Engineer: The target is GDP-mannose pyrophosphatase from Verrucomicrobiales: MAQIISHHEGRFLSLREINDWEFVTRPNATGVVGIFAFTTDRQVILVEQYRRPVKSRVLEICAGLIGDEEDFANESITDCASRELIEETGFTAGKMSPLLNSPTAAGMTDEMTYFFLAEGCVKTGKGGGIGGEDIITHLVNLEDLSHFMKTKEQAGVLVDSKIHACLGAIHLLGQANAPK

The starting minibinder is: GRRTDAIEPLKERFERIVADPDVDLETLELLRRTVEIVLRIKKKRGEDDPEERREGQELIAAIEEEEQQQ

Predicted starting complex, target first:
């Protein structure tokens, strides 16, 4: 049985090693939720914020850590997704369903991301996150999404791959439910 | 905004759900948990208003009653 070796235990991130392979883990979180959300008017809800490791603003889906907050101990993963959506964007979902699960970056971390589809979302409060974060919420008509992302890239904003992963996952669900 | 801004839209959603004869338990459960989460977020942000909390708790109770009738 393989042994995990600790090289450094940080407050937020730890460097560990298994079978000569270094990886990063989050000691105080059990994973990440990602929420691909649509308003009742079929607009995609996206967020944009500055990300220090890549030194750029990034266009992303709503996302957050599972199990990292004391006030929400024993929170289900689905309830975590609902909470992160509300906190970051102010939207509440009419329906919340699993979409896919994936390693966040399997070559670098043991972290898993659990993706949800949020439908029928309606704004019920202010978003903006916690602690003075500069998060911008975008509502983008689905038919305009490709152009919107290209425009952001031209302006120097990075587009996170999870947006494409969720679009692909939704497309695959449509194929599975279609008559052959 | 108004002190009950977050609860009123959820209350309106509940009324629409109950009017739908095809409502399912999963939809009611999500709405109840959503109200609970909204109230907890308000408390975490220091926006805990007693009247809004009371209205939210009353809505939670109404949803629970409807869940039992399913």
């Amino acid at each position: 049985m393989a042994q995990i070796i600790s090289h450094h235990e940080g407050r937020f991130l730890s460097l560990r090693e298994i079978n000569d392979w270094e990886f990063v883990t989050r000691p105080n979180a059990t994973g990440v939720v990602g929420i691909f959300a649509f308003t009742t008017d079929r607009q995609v809800i996206l967020v944009e914020q500055y990300r220090r490791p890549v030194k750029s603003r990034v266009l992303e889906i709503c996302a957050g850590l599972i199990g990292d907050e004391e006030d929400f101990a024993n929170e289900s993963i689905t309830d975590c997704a609902s909470r992160e959506l509300i906190e970051e964007t102010g939207f509440t979902a009419g329906k919340m369903s699993p979409l896919l699960n994936s390693p966040t970056a399997a070559g670098m971390t043991d972290e898993m991301t659990y993706f949800f589809l949020a439908e029928g979302c309606v704004k019920t409060g202010k978003g903006g996150g916690i602690g003075g974060e500069d998060i911008i919420t975008h509502l983008v008509n689905l038919e305009d999404l490709s152009h919107f992302m290209k425009t952001k890239e031209q302006a120097g904003v990075l587009v996170d791959s999870k947006i494409h992963a969720c679009l692909g996952a939704i497309h695959l669900l449509g194929q599975a439910n279609a008559p052959k | 905004g108004r002190r009950t801004d977050a609860i009123e839209p959820l209350k309106e959603r509940f009324e629409r759900i109950v009017a739908d004869p095809d409502v399912d338990l999963e939809t009611l459960e999500l709405l109840r948990r959503t109200v609970e989460i909204v109230l907890r977020i308000k408390k975490k942000r220091g926006e805990d208003d007693p009247e809004e909390r009371r209205e939210g708790q009353e809505l939670i109770a109404a949803i629970e009653e409807e869940e039992q009738q399913q």

All structures and outcomes here are computed predictions, not laboratory measurements.

What happens with R to L at position 33 and E to K at position 47 of the binder?

Analyst: The modelled interaction gets much weaker. R33, on the binder's second helix, and E47, in the following loop, originally form salt bridges with target D79 and K126, respectively. Neither replacement offers the matching charge, which may explain why no reliable placement emerges.

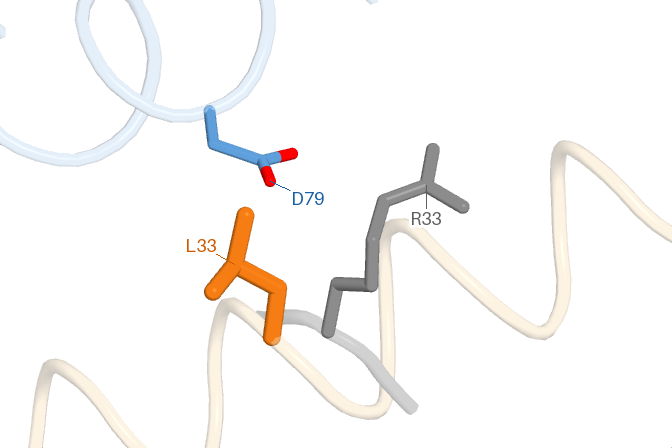
R to L at position 33 near target D79, with the old side chain gray, the new orange and the target blue. In every panel, a dashed line is a polar contact in that particular model; some don't hold up in repeat predictions, and the text doesn't count them.

Engineer: From the start again, what about L to R at position 10, T to I at 34 and R to E at 40?

Analyst: This candidate's modelled interaction is far weaker, and its docking is uncertain. Originally, binder L10 on the first helix rests against target T92 and T124, T34 against T92, and R40 against F72. Burying a charge at position 10 could be costly.

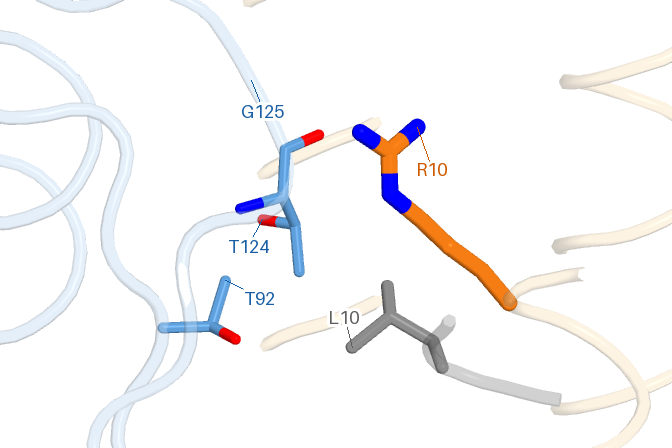
L to R at position 10, overlaid on the earlier pose, with target T92, T124 and G125.

Engineer: And L to S at position 10, L to V at 30 and R to Y at 33?

Analyst: The predicted interaction weakens sharply, leaving no dependable arrangement. Shortening both leucines may loosen their fit, including binder L30's against target K95 and M96, while tyrosine cannot replace the salt bridge to target D79.

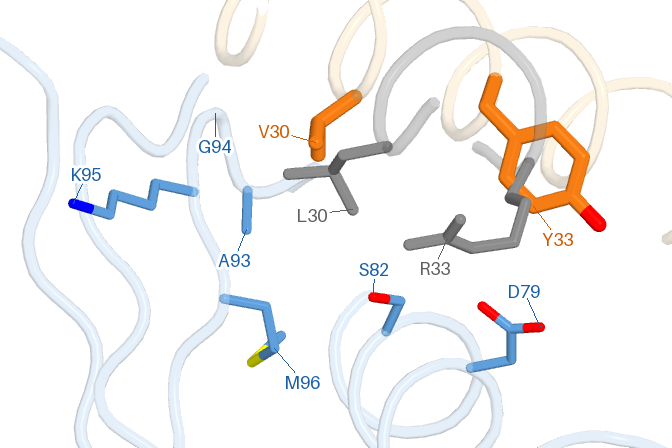
L to V at position 30 and R to Y at 33, with target D79, K95 and M96.

Engineer: How about R to F at position 40, K to Y at 44 and E to W at 47?

Analyst: The modelled interaction becomes much weaker, with no trustworthy placement. Binder K44 originally pairs with target E69 and E87, and binder E47 with target K126. Neutral rings probably suit these charged partners poorly.

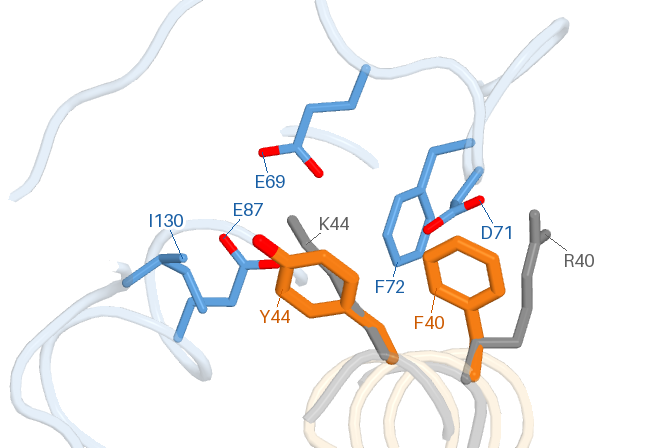
K to Y at position 44 and R to F at 40, overlaid on the earlier pose, with target E69, F72 and E87.

Engineer: What of L to A at position 30, T to L at 34 and R to A at 40?

Analyst: A far weaker modelled interaction results, and the new contacts are uncertain. The alanines probably fall short of target K95, M96 and F72, while leucine adds bulk near target T92.

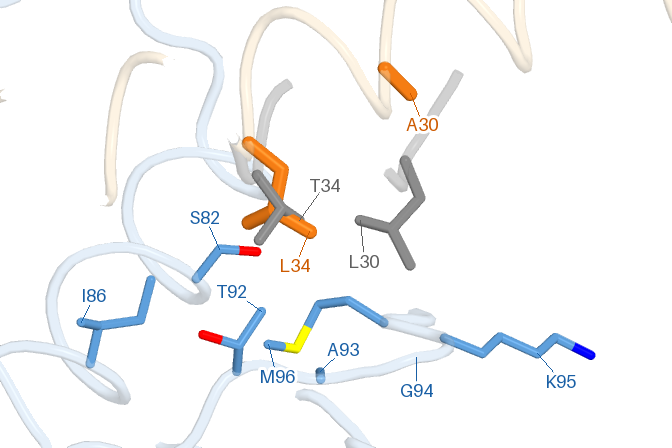
T to L at position 34 and L to A at 30, with target T92, K95 and M96.

Engineer: Suppose we take R to S at position 13 and E to N at 47?

Analyst: The modelled interaction weakens. Binder R13's hydrogen bonds to target T92 and the A93 backbone disappear, as does the salt bridge to target K126, and neither replacement makes lasting contact. Binder R45 also loses its bond to the K126 backbone.

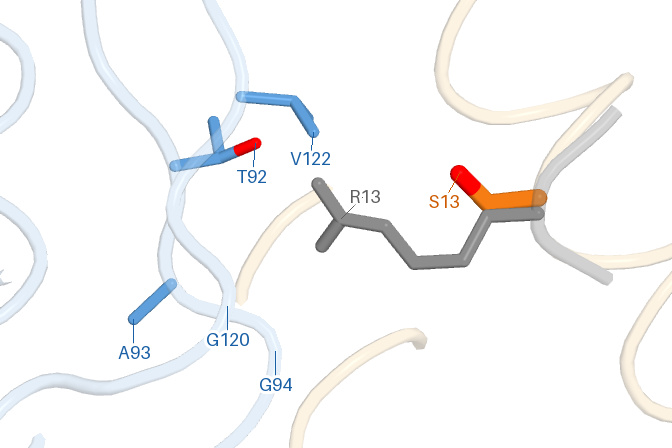
R to S at position 13, with target T92 and A93.

Engineer: And D to I at position 5, R to V at 13 and R to K at 45?

Analyst: These weaken the predicted interaction. Binder V13 only grazes target V122 and T124, and K45 leans on target I130 instead of bonding to the E87 and K126 backbones. Position 5 stays marginal. Binder I41 and E47 also lose contacts with target I86 and K126.

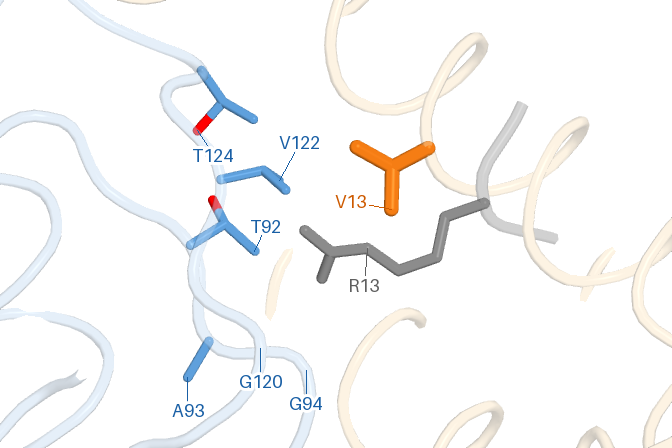
R to V at position 13, with target T92, V122 and T124.

Engineer: What do L to I at position 10 and K to R at 44 do?

Analyst: The modelled interaction gets weaker. Binder I10 loses target T92 and merely brushes T124, while R44 keeps target E69 but trades E87 for D71. Shape seems to matter even when the chemistry is preserved.

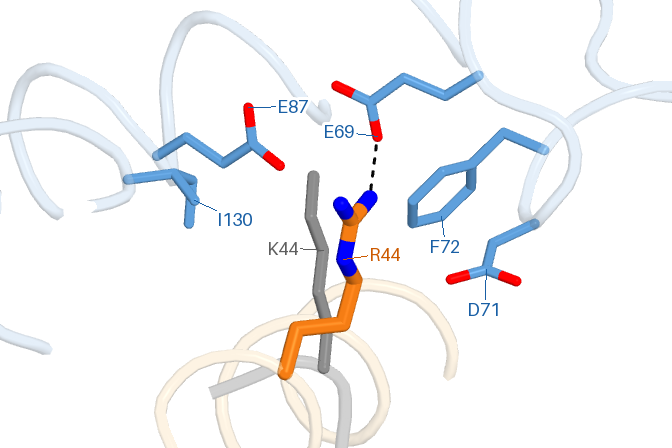
K to R at position 44, with target E69, D71 and E87.

Engineer: How about R to K at position 33, R to M at 40 and R to E at 45?

Analyst: The computed interaction is much weaker, without a credible docked structure. Glutamate cannot donate binder R45's hydrogen bonds to the target backbone and might repel target E87, though the other edits could contribute.

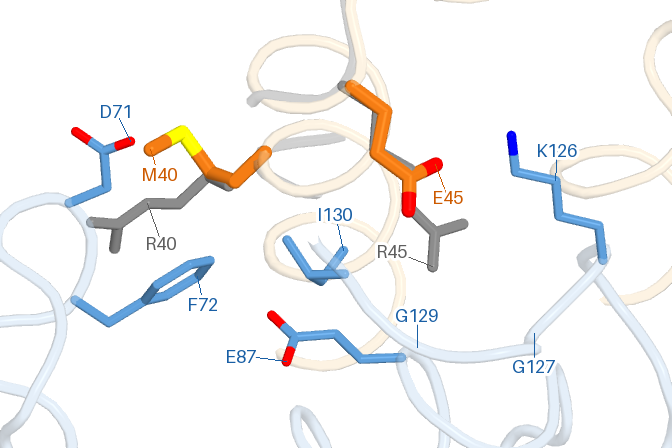
R to E at position 45 and R to M at 40, with target F72, E87 and K126.

Engineer: And R to M at position 13, I to L at 41 and K to F at 44?

Analyst: The modelled interaction weakens greatly. Binder M13 touches target T92 without hydrogen bonding, and L41 adds target F72 to R83, I86 and E87. Binder F44 lies against target D71 and I130. Salt bridges to target E69, E87 and K126 vanish, plausibly outweighing the added packing.

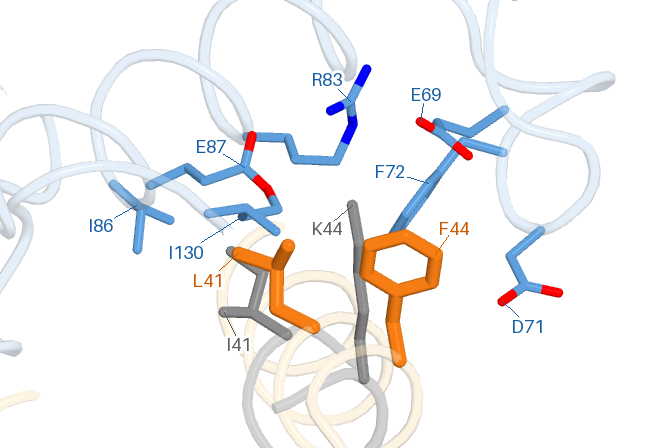
I to L at position 41 and K to F at 44, with target E69, F72, E87 and I130.

Engineer: What about L to N at position 30, V to Q at 38 and E to Q at 47?

Analyst: The predicted interaction is far weaker, with placement unresolved. Polar amides may spoil binder L30's packing and V38's fit against hydrophobic target I86, and position 47 loses its charge.

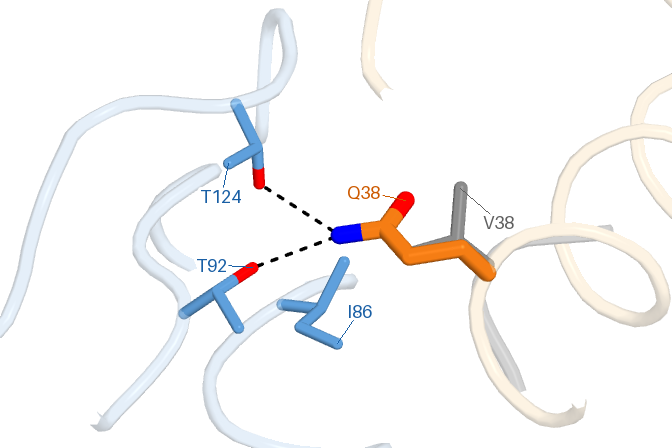
V to Q at position 38, with target I86, T92 and T124.

Engineer: And K to A at position 44, R to A at 45 and E to L at 47?

Analyst: The modelled interaction again gets much weaker. No reliable arrangement appears, perhaps because these side chains cannot make the polar links to target E69, E87 and K126. The start remains the best design so far.

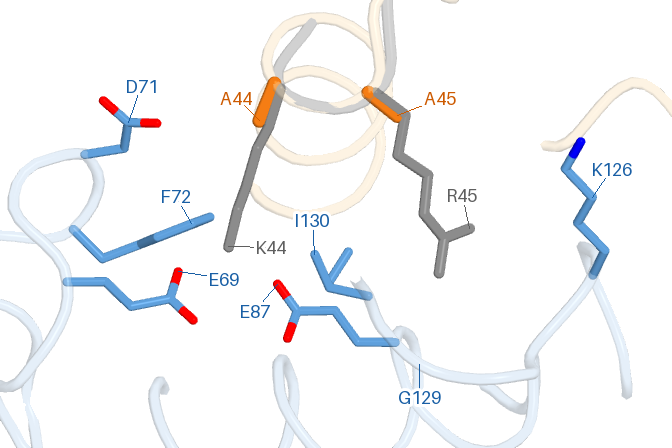
R to A at position 45 and K to A at 44, overlaid on the earlier pose, with target E69, E87 and K126.

Engineer: What comes of R to M at position 13 and T to N at 34?

Analyst: The modelled interaction gets stronger, making this the best design so far. Binder M13 exchanges hydrogen bonds for packing against target A93, G94 and V122. Binder N34 still touches target T92 and adds hydrogen bonds to S82 and the A93 backbone, though binder K44 loses target E87. Asparagine may take over arginine's polar role, but neither edit is tested alone.

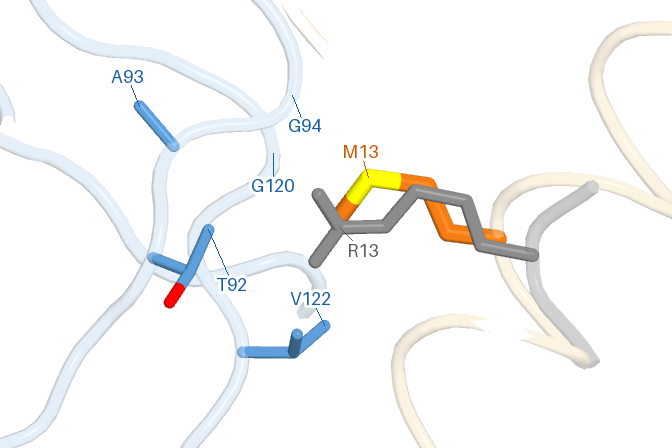
R to M at position 13, with target A93, G94 and V122.

Engineer: On that design, what about I to M at position 37, R to E at 53 and E to Q at 55?

Analyst: The modelled interaction is essentially unchanged, so these edits are dropped. Binder M37 adds target F72 to R83 and I86 without evident benefit. Positions 53 and 55, on the third helix, make no lasting contact before or after.

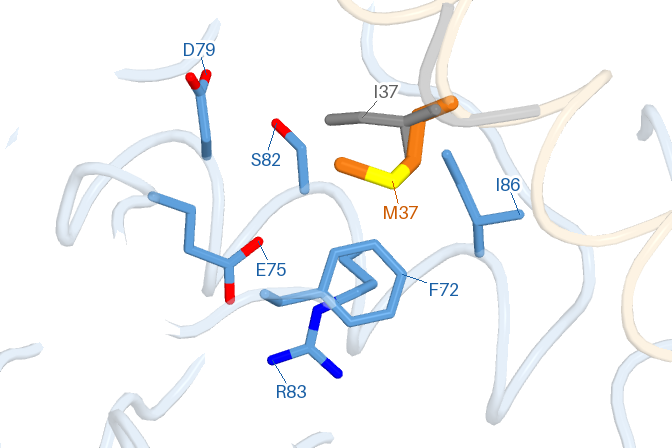
I to M at position 37, with target F72, R83 and I86.

Engineer: And R to E at position 3, E to D at 29 and R to Q at 45?

Analyst: The modelled interaction strengthens, and all three carry forward. Binder Q45 settles against target K126 and I130, replacing hydrogen bonds to the E87, G127 and G129 backbones. Position 3 loses a faint touch on target K126, and 29 stays uninvolved. The contacts do not clearly explain the gain, though less positive charge near K126 might help.

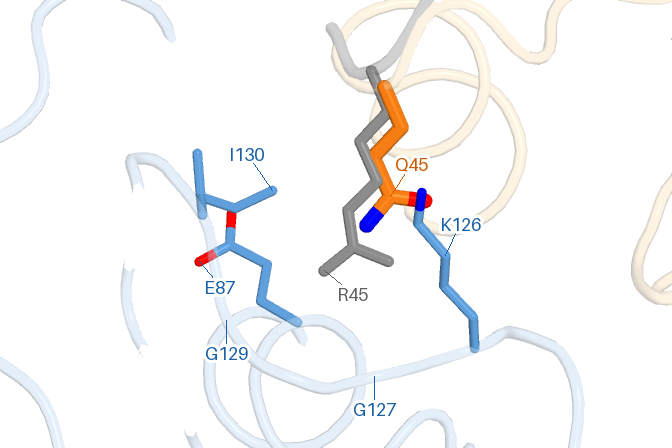
R to Q at position 45, with target E87, K126 and I130.

Engineer: What about M to G at position 13, L to F at 30 and I to M at 37?

Analyst: The predicted interaction holds about level, so the best design so far stands. Binder G13 gives up target G94 and V122, while F30 extends onto target S82, A93 and G94, and M37 also reaches S82. The salt bridge to target K126 disappears. Gains and losses may cancel.

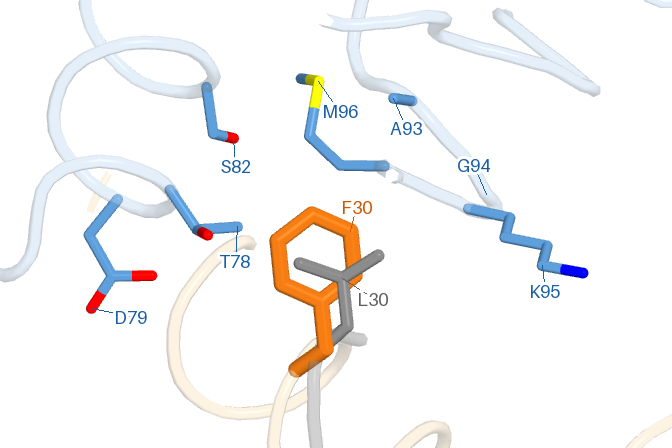
L to F at position 30, with target S82, A93, G94, K95 and M96.

Engineer: And N to L at position 34, R to Y at 40 and K to Y at 44?

Analyst: The modelled interaction gets much weaker, so none is kept. Binder L34 retains target T92 but loses the hydrogen bonds to S82 and A93. Binder Y44 exchanges its salt bridge with target E69 for contact with I130. Binder Y40's new hydrogen bond to target D71 apparently cannot compensate.

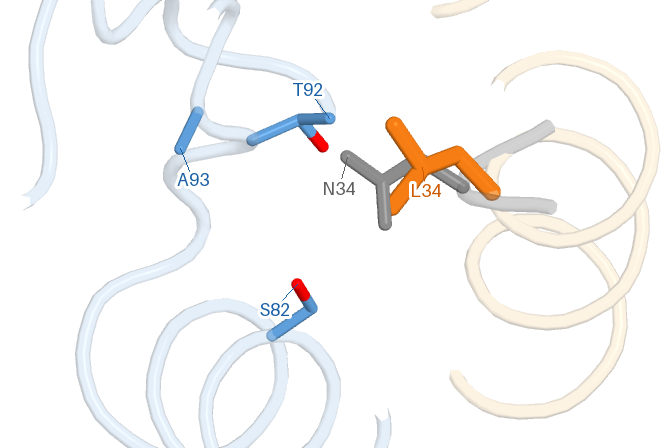
N to L at position 34, with target S82, T92 and A93.

Engineer: Which design is best overall?

Analyst: It combines R to E at position 3, R to M at 13, E to D at 29, T to N at 34 and R to Q at 45. Its interface is confidently predicted, and its modelled interaction is far stronger than the start's: GRETDAIEPLKEMFERIVADPDVDLETLDLLRRNVEIVLRIKKKQGEDDPEERREGQELIAAIEEEEQQQ

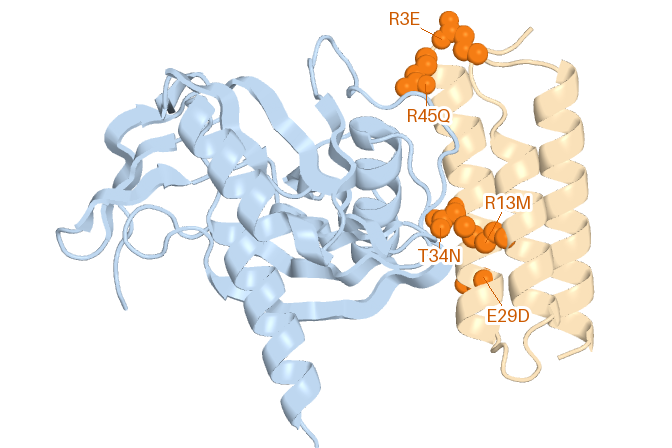
The final complex, with the target pale blue, the binder pale orange and changed side chains as orange spheres.

Engineer: What does this target want from a binder?

Analyst: The predictions favor hydrophobic side chains at binder positions 10 and 13 against target T92, G94, V122 and T124, at 30 against K95 and M96, and at 37, 38 and 41 around I86. Among them, binder N34 supplies hydrogen bonds to target S82 and A93.

They also favor matching charges: binder R33 with target D79, K44 with target E69, and E47 with target K126. The long side chains of binder R40 and Q45 cover target F72 and I130, respectively.

They argue against aromatics at 44, leucine at 34, polar residues at 10 or 38, and removing the acid at 47. Each of those comes with other edits, so the individual preferences remain inferences.